Shaping a nanobody against a streptococcal DUF1795 domain protein

The binding site on this DUF1795 domain-containing protein from Streptococcus poses a mixed chemical problem. Its hydrophobic L82, L135 and L145 lie among charged and polar residues such as K80, E98, Q138 and K142. A binder must cover the oily surface while accommodating the polar groups around it.

Target sequence: MMIKKFPSEAFPMFPSVKLEAEEDWLDWNLPGSILSLKKPKENAFTPNFLINIRTVAHNYDYDVYTAELKDYTEKLEGIKHLTNELQEVNGYQWKVEEYAYIDELSGPLAQFLAATFVESGNVKFMINFTGTVSLKEQAQNKDYLEIQNMFRSVKINA

Starting nanobody: EVQLVESGGGLVQAGGFLRLSCELRGSTFSSKAMAWFRQAPGKEREFVAGMGLITYYAEFVKGRFTISRDNAKSTVYLQMSSLKPEDTAIYFCARTRTILPLVDDEDYDYWGRGTQVTVSS

The predicted pose of the binder on its target:
């Protein structure tokens, strides 16, 4: 008889993620999300910043990620790409993409996307950040800068 | 190193025109937002116009000024028309790390030395 358990040697833990946020970025309890933040607004789009961690196949890399993202973004109304580059942040290489599009319900939005890969035990993870603000609200230009600041403060323990 | 070099200021009569230029040196001319600010004697520096993903103008502009860019020359312009004596100020070019223009000068990372605009009555 052998005891099987989780955590295990093959899957000891998820990577941990922390970041610094202004006090008015509140926790948002979204099912399926690891860490979700929102900045409530009266009668306007709610800026948000979502962190997702999921397991991926060992051969899932930046090229696969980029191809999947391109397939998704090509279908967005009014898509306008601005940034597509690798950035090093606190010891990790991140694929960063920034674009705008017209959402059917919310109107014109700007999005900040960043993805990196981390191994822990025998498991490969993708860590993915998604930040969103409305372009209808000039005041949310500052919220977009705050999203970038939160991303740049990120620290990962794997 | 990143440098912003303004030019095109000068003396002009009320109702006149000027075109300010701001050349970005030492970095790629990316999608990062750039803006013009101004500071009149005895006043705080104030936002005039900015562009990145979108273009945004201060209320006092009222269609008199136009911001534009020439990516091949790494240069941002401020075309000023219908100039008034109250437009007299030092005009500064600035750049931030984000794609959206910001109205507070504390949110800009790089600044030019400024160019003087004087509008006589």
């Amino acid at each position: 008889m052998m005891i099987k358990k989780f955590p295990s040697e093959a899957f000891p833990m998820f990577p941990s993620v922390k970041l610094e946020a202004e006090e008015d970025w509140l926790d948002w309890n979204l099912p399926g999300s690891i860490l979700s933040l929102k900045k409530p607004k009266e009668n306007a789009f709610t800026p948000n910043f979502l962190i997702n961690i999921r397991t991926v196949a060992h051969n899932y890399d930046y090229d696969v990620y980029t191809a999947e993202l391109k397939d998704y973004t090509e279908k967005l109304e009014g898509i306008k790409h601005l940034t597509n580059e690798l950035q090093e942040v606190n010891g990790y290489q991140w694929k960063v993409e920034e674009y705008a599009y017209i959402d059917e319900l919310s109107g014109p939005l700007a999005q900040f996307l960043a993805a990196t890969f981390v191994e822990s035990g025998n498991v490969k993870f993708m860590i993915n950040f998604t930040g969103t603000v409305s372009l209808k609200e000039q005041a949310q230009n500052k919220d977009y800068l705050e999203i970038q600041n939160m991303f740049r403060s990120v620290k990962i323990n794997a | 190193e990143v440098q912003l070099v303004e030019s095109g200021g000068g003396l002009v009569q009320a109702g006149g025109f000027l075109r300010l230029s701001c050349e970005l040196r030492g970095s790629t001319f990316s999608s990062k937002a750039m803006a013009w600010f101004r500071q009149a004697p005895g006043k705080e520096r104030e936002f005039v116009a900015g562009m990145g993903l979108i273009t945004y103008y201060a209320e006092f502009v009222k269609g008199r000024f136009t911001i534009s860019r020439d990516n091949a020359k790494s240069t941002v312009y401020l075309q000023m028309s219908s100039l008034k004596p109250e437009d007299t100020a030092i005009y500064f070019c600035a750049r931030t790390r984000t794609i959206l223009p910001l109205v507070d000068d504390e949110d800009y990372d790089y600044w030019g030395r400024g160019t003087q605009v004087t509008v006589s009555s």

None of these binders has been made or assayed, so all structures and binding effects are predictions. Numbering is sequential along each chain and follows no antibody scheme. Changes are always in the binder, and each mutant is built from and compared with the reference, the best design so far.

1. The first mutant changes T to G at position 98 and I to L at position 99, both in CDR3. Predicted affinity falls sharply. In the starting design, T98 rests on target L145 and hydrogen-bonds to Q148, while I99 meets target L82, E98 and Y144. The mutant cannot be placed reliably, but glycine has no side chain for that bond and may loosen the loop.

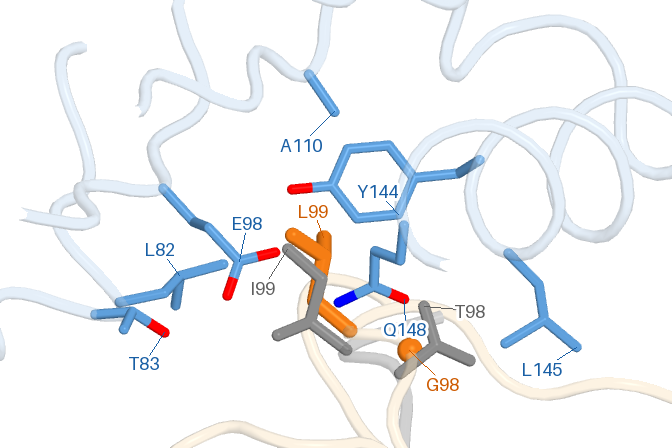
Changes T98G and I99L near target L82, Y144, L145 and Q148, with old side chains gray, new ones orange and target residues blue. Dashes in these pictures mark polar contacts in a single prediction; only those that persist from model to model count as bonds in the text.

2. CDR3 takes R to S at position 97, L to F at 100, P to H at 101 and D to E at 107. Predicted binding is greatly reduced. In the reference, R97 lies against target L145, L100 against L135, N141 and Y144, P101's backbone bonds to N141, and D107 forms a salt bridge with K142. With no dependable pose for the mutant, the damage cannot be located.

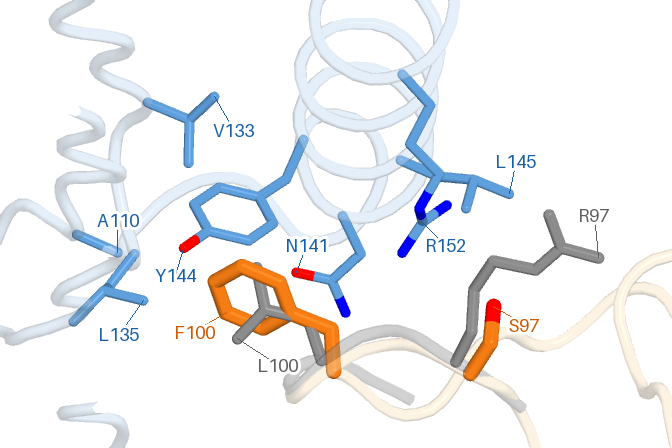
Changes R97S and L100F beside target L135, N141, Y144, L145 and R152.

3. This mutant combines S to T at position 31 and K to I at 32 (CDR1), Y to F at 56 (CDR2), and D to P at 107. It is expected to be a far weaker binder. Originally S31 touches target L82, K32 grazes E98 and Y56 contacts Q138. The new arrangement is uncertain, although proline cannot supply the charge that pairs with target K142.

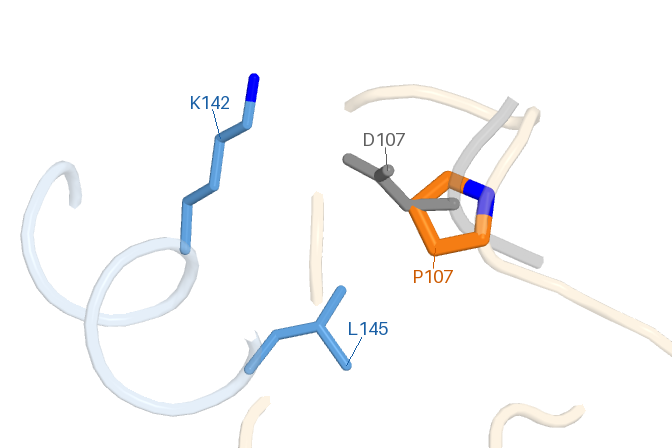
Change D107P beside target K142 and L145.

4. The changes are Y to H at position 56 and T to S at position 98. Together they are predicted to improve binding, and both enter the reference. H56 keeps the contact with target Q138, whereas S98 gives up threonine's hydrogen bond and only brushes the target helix. However, R97 gains a backbone bond to target Q148, and L102 reaches L145. The smaller serine may let its neighbours settle closer, though histidine could also contribute.

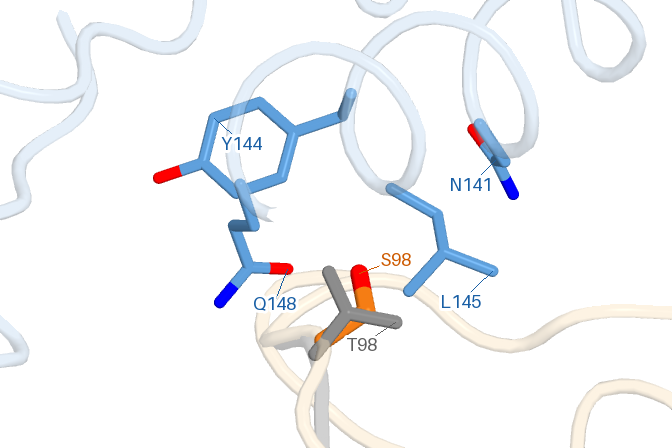
Change T98S near target N141, Y144, L145 and Q148.

5. Next come L to N at position 53 in CDR2, R to F at 97, L to I at 100 and P to N at 101. The set is predicted to be very harmful. Reference L53 covers target K80, L82, A100 and L135, a largely nonpolar patch that asparagine probably suits poorly. Phenylalanine also cannot reproduce R97's side-chain bond to target N149. Both explanations are tentative because the mutant has no settled pose.

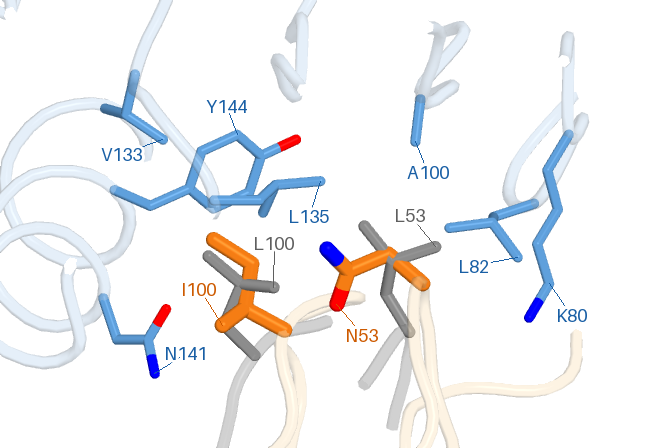
Changes L53N and L100I among target K80, L82, A100, L135 and Y144.

6. Aromatic rings arrive with S to F at position 31 and I to F at position 99. Predicted affinity falls steeply. F31 lies against target K80 and L82 but lacks serine's hydrogen bond to the L82 backbone. F99 retains target L82 and E98 while losing Y144, and L53 leaves target A100. The added bulk may shift the loops without offering a polar bond in return.

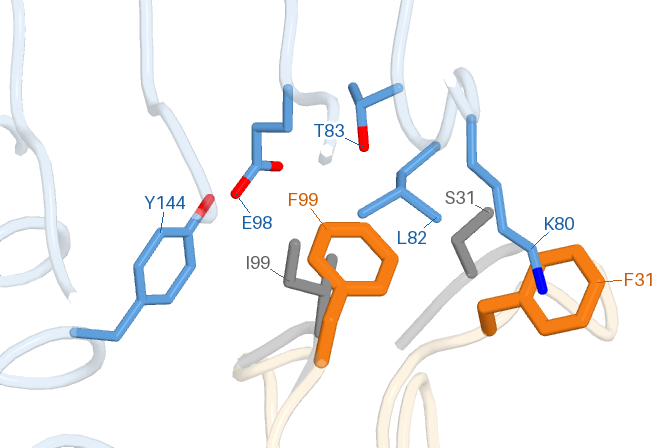
Changes S31F and I99F near target K80, L82, E98 and Y144.

7. Within CDR3, this mutant changes I to E at position 99, P to L at 101, L to T at 102 and D to E at 107. Predicted binding is severely reduced, and no convincing pose emerges. Glutamate at 99 would put a negative charge by target L82 and the acidic E98. Losing proline may also relax the backbone that bonds to target N141, and threonine offers less nonpolar surface where L102 meets N141, K142 and L145.

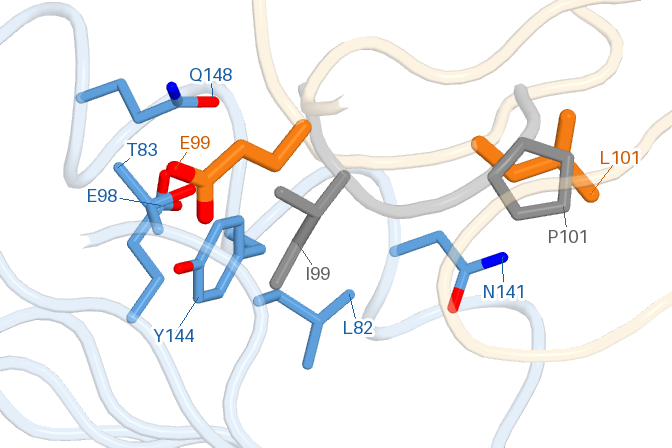
Changes I99E and P101L, laid onto the earlier design's pose, near target L82, E98, N141 and Y144.

8. Here the changes are S to I at position 31, H to E at 56, R to P at 97 and S to G at 98. They are predicted to impair binding. E56 gains a hydrogen bond to target Q138, and L53 a backbone bond to K80. Yet I31 loses the bond to target L82, P97 loses those to Q148 and N149, and G98 hardly reaches the helix. These losses appear to outweigh the gains.

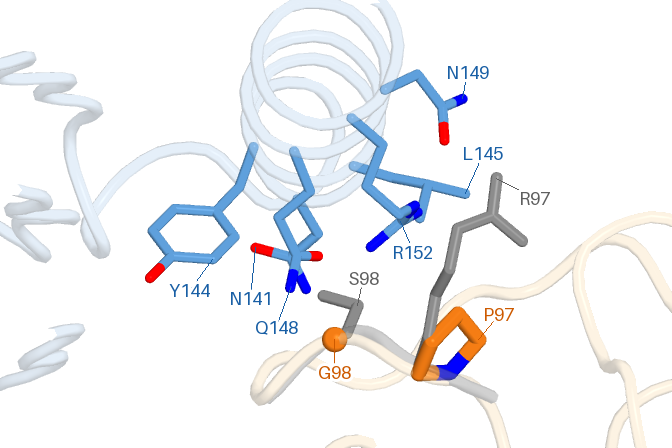
Changes R97P and S98G facing target L145, Q148, N149 and R152.

9. This mutant carries I to D at position 54 in CDR2, S to G at 98, I to L at 99 and L to I at 100. A much weaker binder is expected. Reference I54 only skims target N141, while I99 and L100 both press on Y144. Exchanging leucine and isoleucine preserves size but moves the branch point, which may spoil that fit. The new charge or flexible glycine could equally matter, as the pose is unresolved.

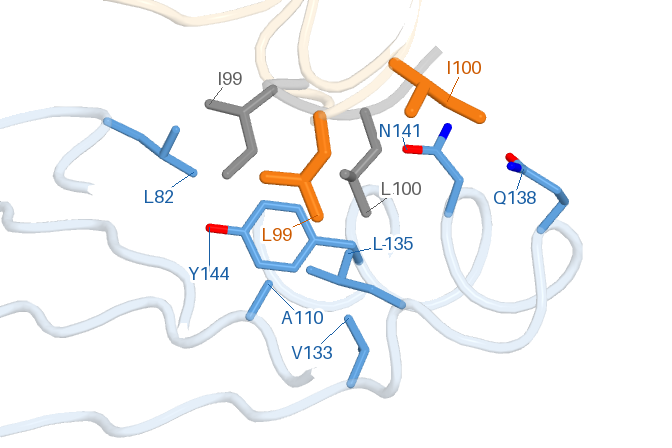
Changes I99L and L100I near target L82, L135, N141 and Y144.

10. The changes are L to I at position 53, I to V at 54, I to Y at 99 and L to V at 102. Predicted affinity rises, and all four pass into the reference. Y99 keeps target L82 and E98, leaves Y144, and hydrogen-bonds to both the side chain and backbone of T83. V54 now rests on target L135, and D104 in CDR3 gains a salt bridge with K142.

In exchange, I53 leaves target A100 and V102 leaves L145, while S31 loosens from L82 and R97 loses its bond to Q148. Tyrosine's hydroxyl, absent from the phenylalanine of mutant 6, plausibly helps, but its share cannot be separated from the other changes.

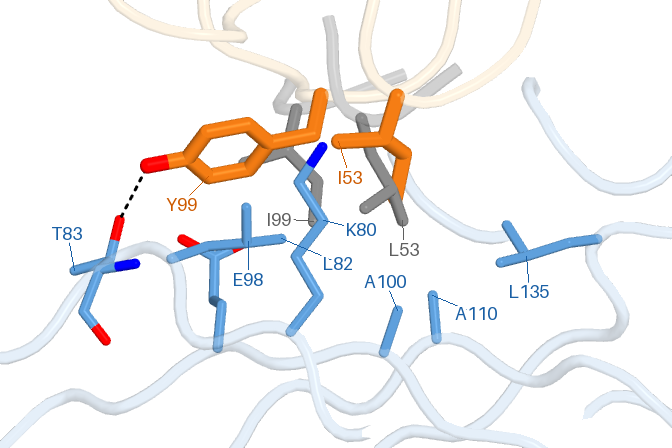
Changes L53I and I99Y near target K80, L82, T83, E98 and L135.

11. Adjacent residues change, R to Y at position 97 and S to Y at position 98. The pair is predicted to impair binding severely. In the reference, R97 contacts target L145 and bonds to N149, despite the like charge of nearby R152, while S98 sits lightly against the helix. The rings may crowd this space, though no trustworthy pose shows it.

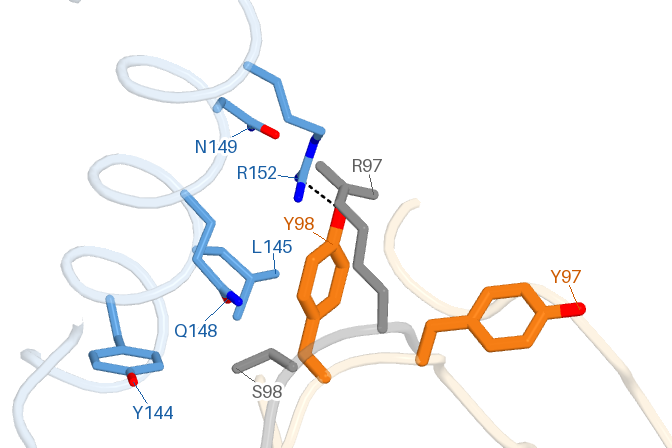
Changes R97Y and S98Y beside target Y144, L145, Q148, N149 and R152.

12. This mutant has V to D at position 54, R to P at 97, Y to L at 99 and L to F at 100. Predicted binding is strongly reduced. F100 extends to target A110 and V133, L99 regains Y144, S98 meets L145, and P97's backbone bonds to Q148. However, the bonds to target T83 and N149 disappear, D54 leaves L135, and V102 leaves K142. The extra packing seems a poor trade for those contacts.

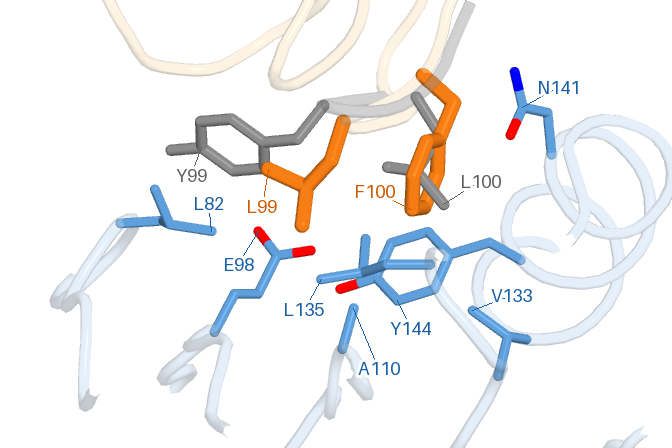
Changes Y99L and L100F among target L82, A110, V133, L135 and Y144.

13. The changes are K to V at position 32 and S to P at position 98. Predicted affinity drops markedly. V32 loses lysine's faint contact with target T83, while P98 sits more snugly than serine on Y144 and L145. The unchanged Y99 gains target Y144 but loses its bonds to T83. Proline may redirect the loop, improving its own fit at its neighbour's expense.

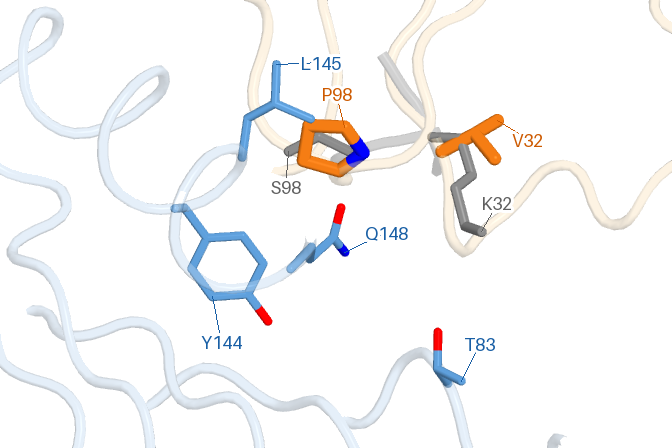
Changes K32V and S98P near target T83, Y144, L145 and Q148.

14. S to T at position 31 and S to A at 98 accompany D to S at 104 and D to F at 107. The combination is predicted to be highly harmful. Both serines make only glancing contacts in the reference, whereas both aspartates pair with target K142. Removing those charges is a likely cause, although the mutant's placement is too uncertain to confirm it.

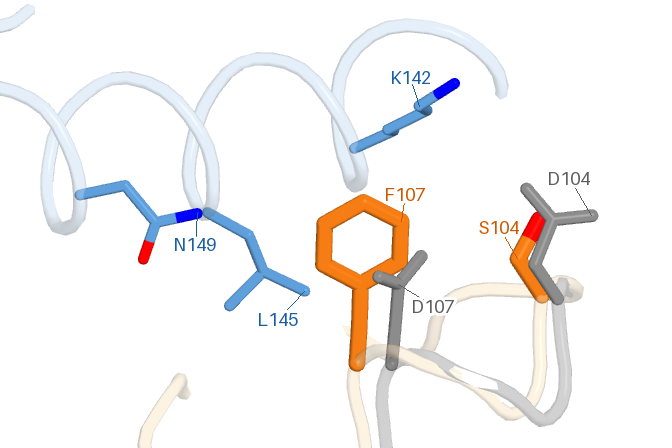
Changes D104S and D107F beside target K142, L145 and N149.

15. This mutant changes S to A at position 31, V to E at 54, S to G at 98 and Y to F at 99. It is expected to bind far more weakly, and its pose is unclear. Phenylalanine lacks the hydroxyl available to target T83, and glutamate brings charge to where valine covers L135. Either could contribute, as could a looser backbone at 98.

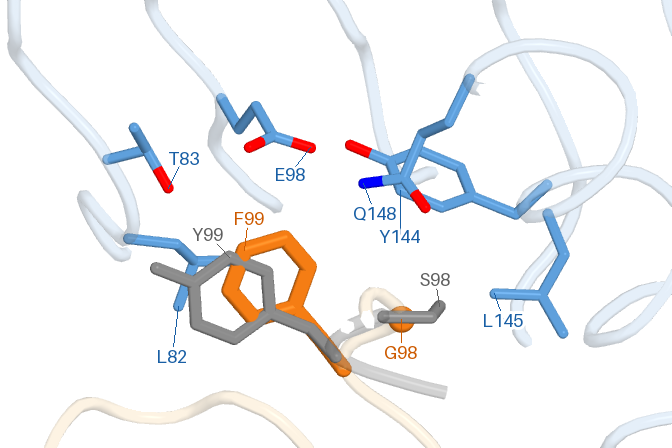
Changes S98G and Y99F near target L82, T83, E98, Y144 and L145.

16. The changes are S to L at position 31 and D to E at position 107. Predicted binding is reduced. L31 makes firmer contact with target K80, and E107 stays on L145 but loses the salt bridge with K142. Glutamate keeps the charge, so its extra length may misplace the carboxylate, although leucine may share responsibility.

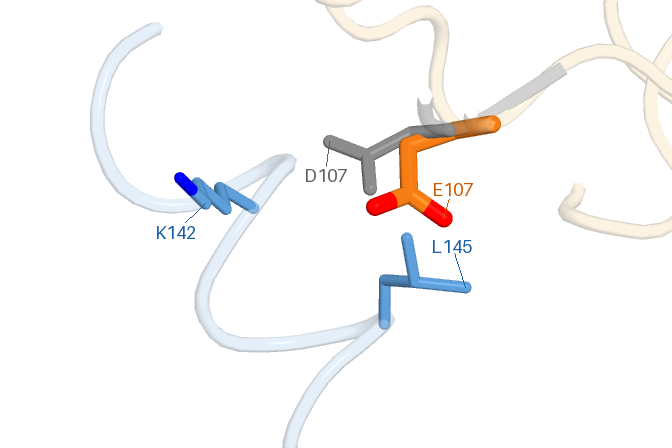
Change D107E beside target K142 and L145.

The best design overall is mutant 10, which carries I53, V54, H56, S98, Y99 and V102 in place of the starting residues. It is predicted to bind far better than the start, with moderate confidence in the modelled interface.

Final nanobody: EVQLVESGGGLVQAGGFLRLSCELRGSTFSSKAMAWFRQAPGKEREFVAGMGIVTHYAEFVKGRFTISRDNAKSTVYLQMSSLKPEDTAIYFCARTRSYLPVVDDEDYDYWGRGTQVTVSS

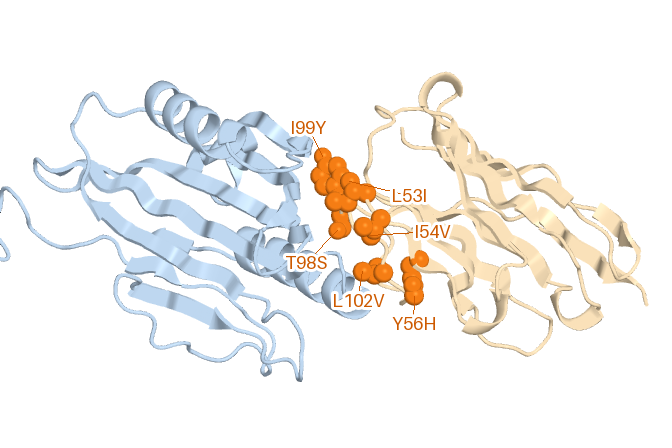
The final complex, with the target pale blue, the binder pale orange and side chains that differ from the start as orange spheres.

Because every mutant combines changes, the preferences at individual positions remain inferences. The predictions favor aliphatic side chains at binder positions 53, 54 and 100 around target L135, with valine at 102 against N141 and K142. They favor tyrosine at 99, covering target L82 and bonding to T83, supported by a small serine at 98. Along the rest of the site, they favor histidine at 56 against target Q138, arginine at 97 for L145 and N149, proline at 101 by N141, and aspartates at 104 and 107 for K142.

The predictions argue against acids at binder position 54, larger residues at 31, and glycine, proline or tyrosine at 98. Even conservative replacements at 100 and 107 appear only in mutants with weaker predicted binding. Above all, they disfavor added packing that costs the hydrogen bonds to target T83 or the charge pairing with K142.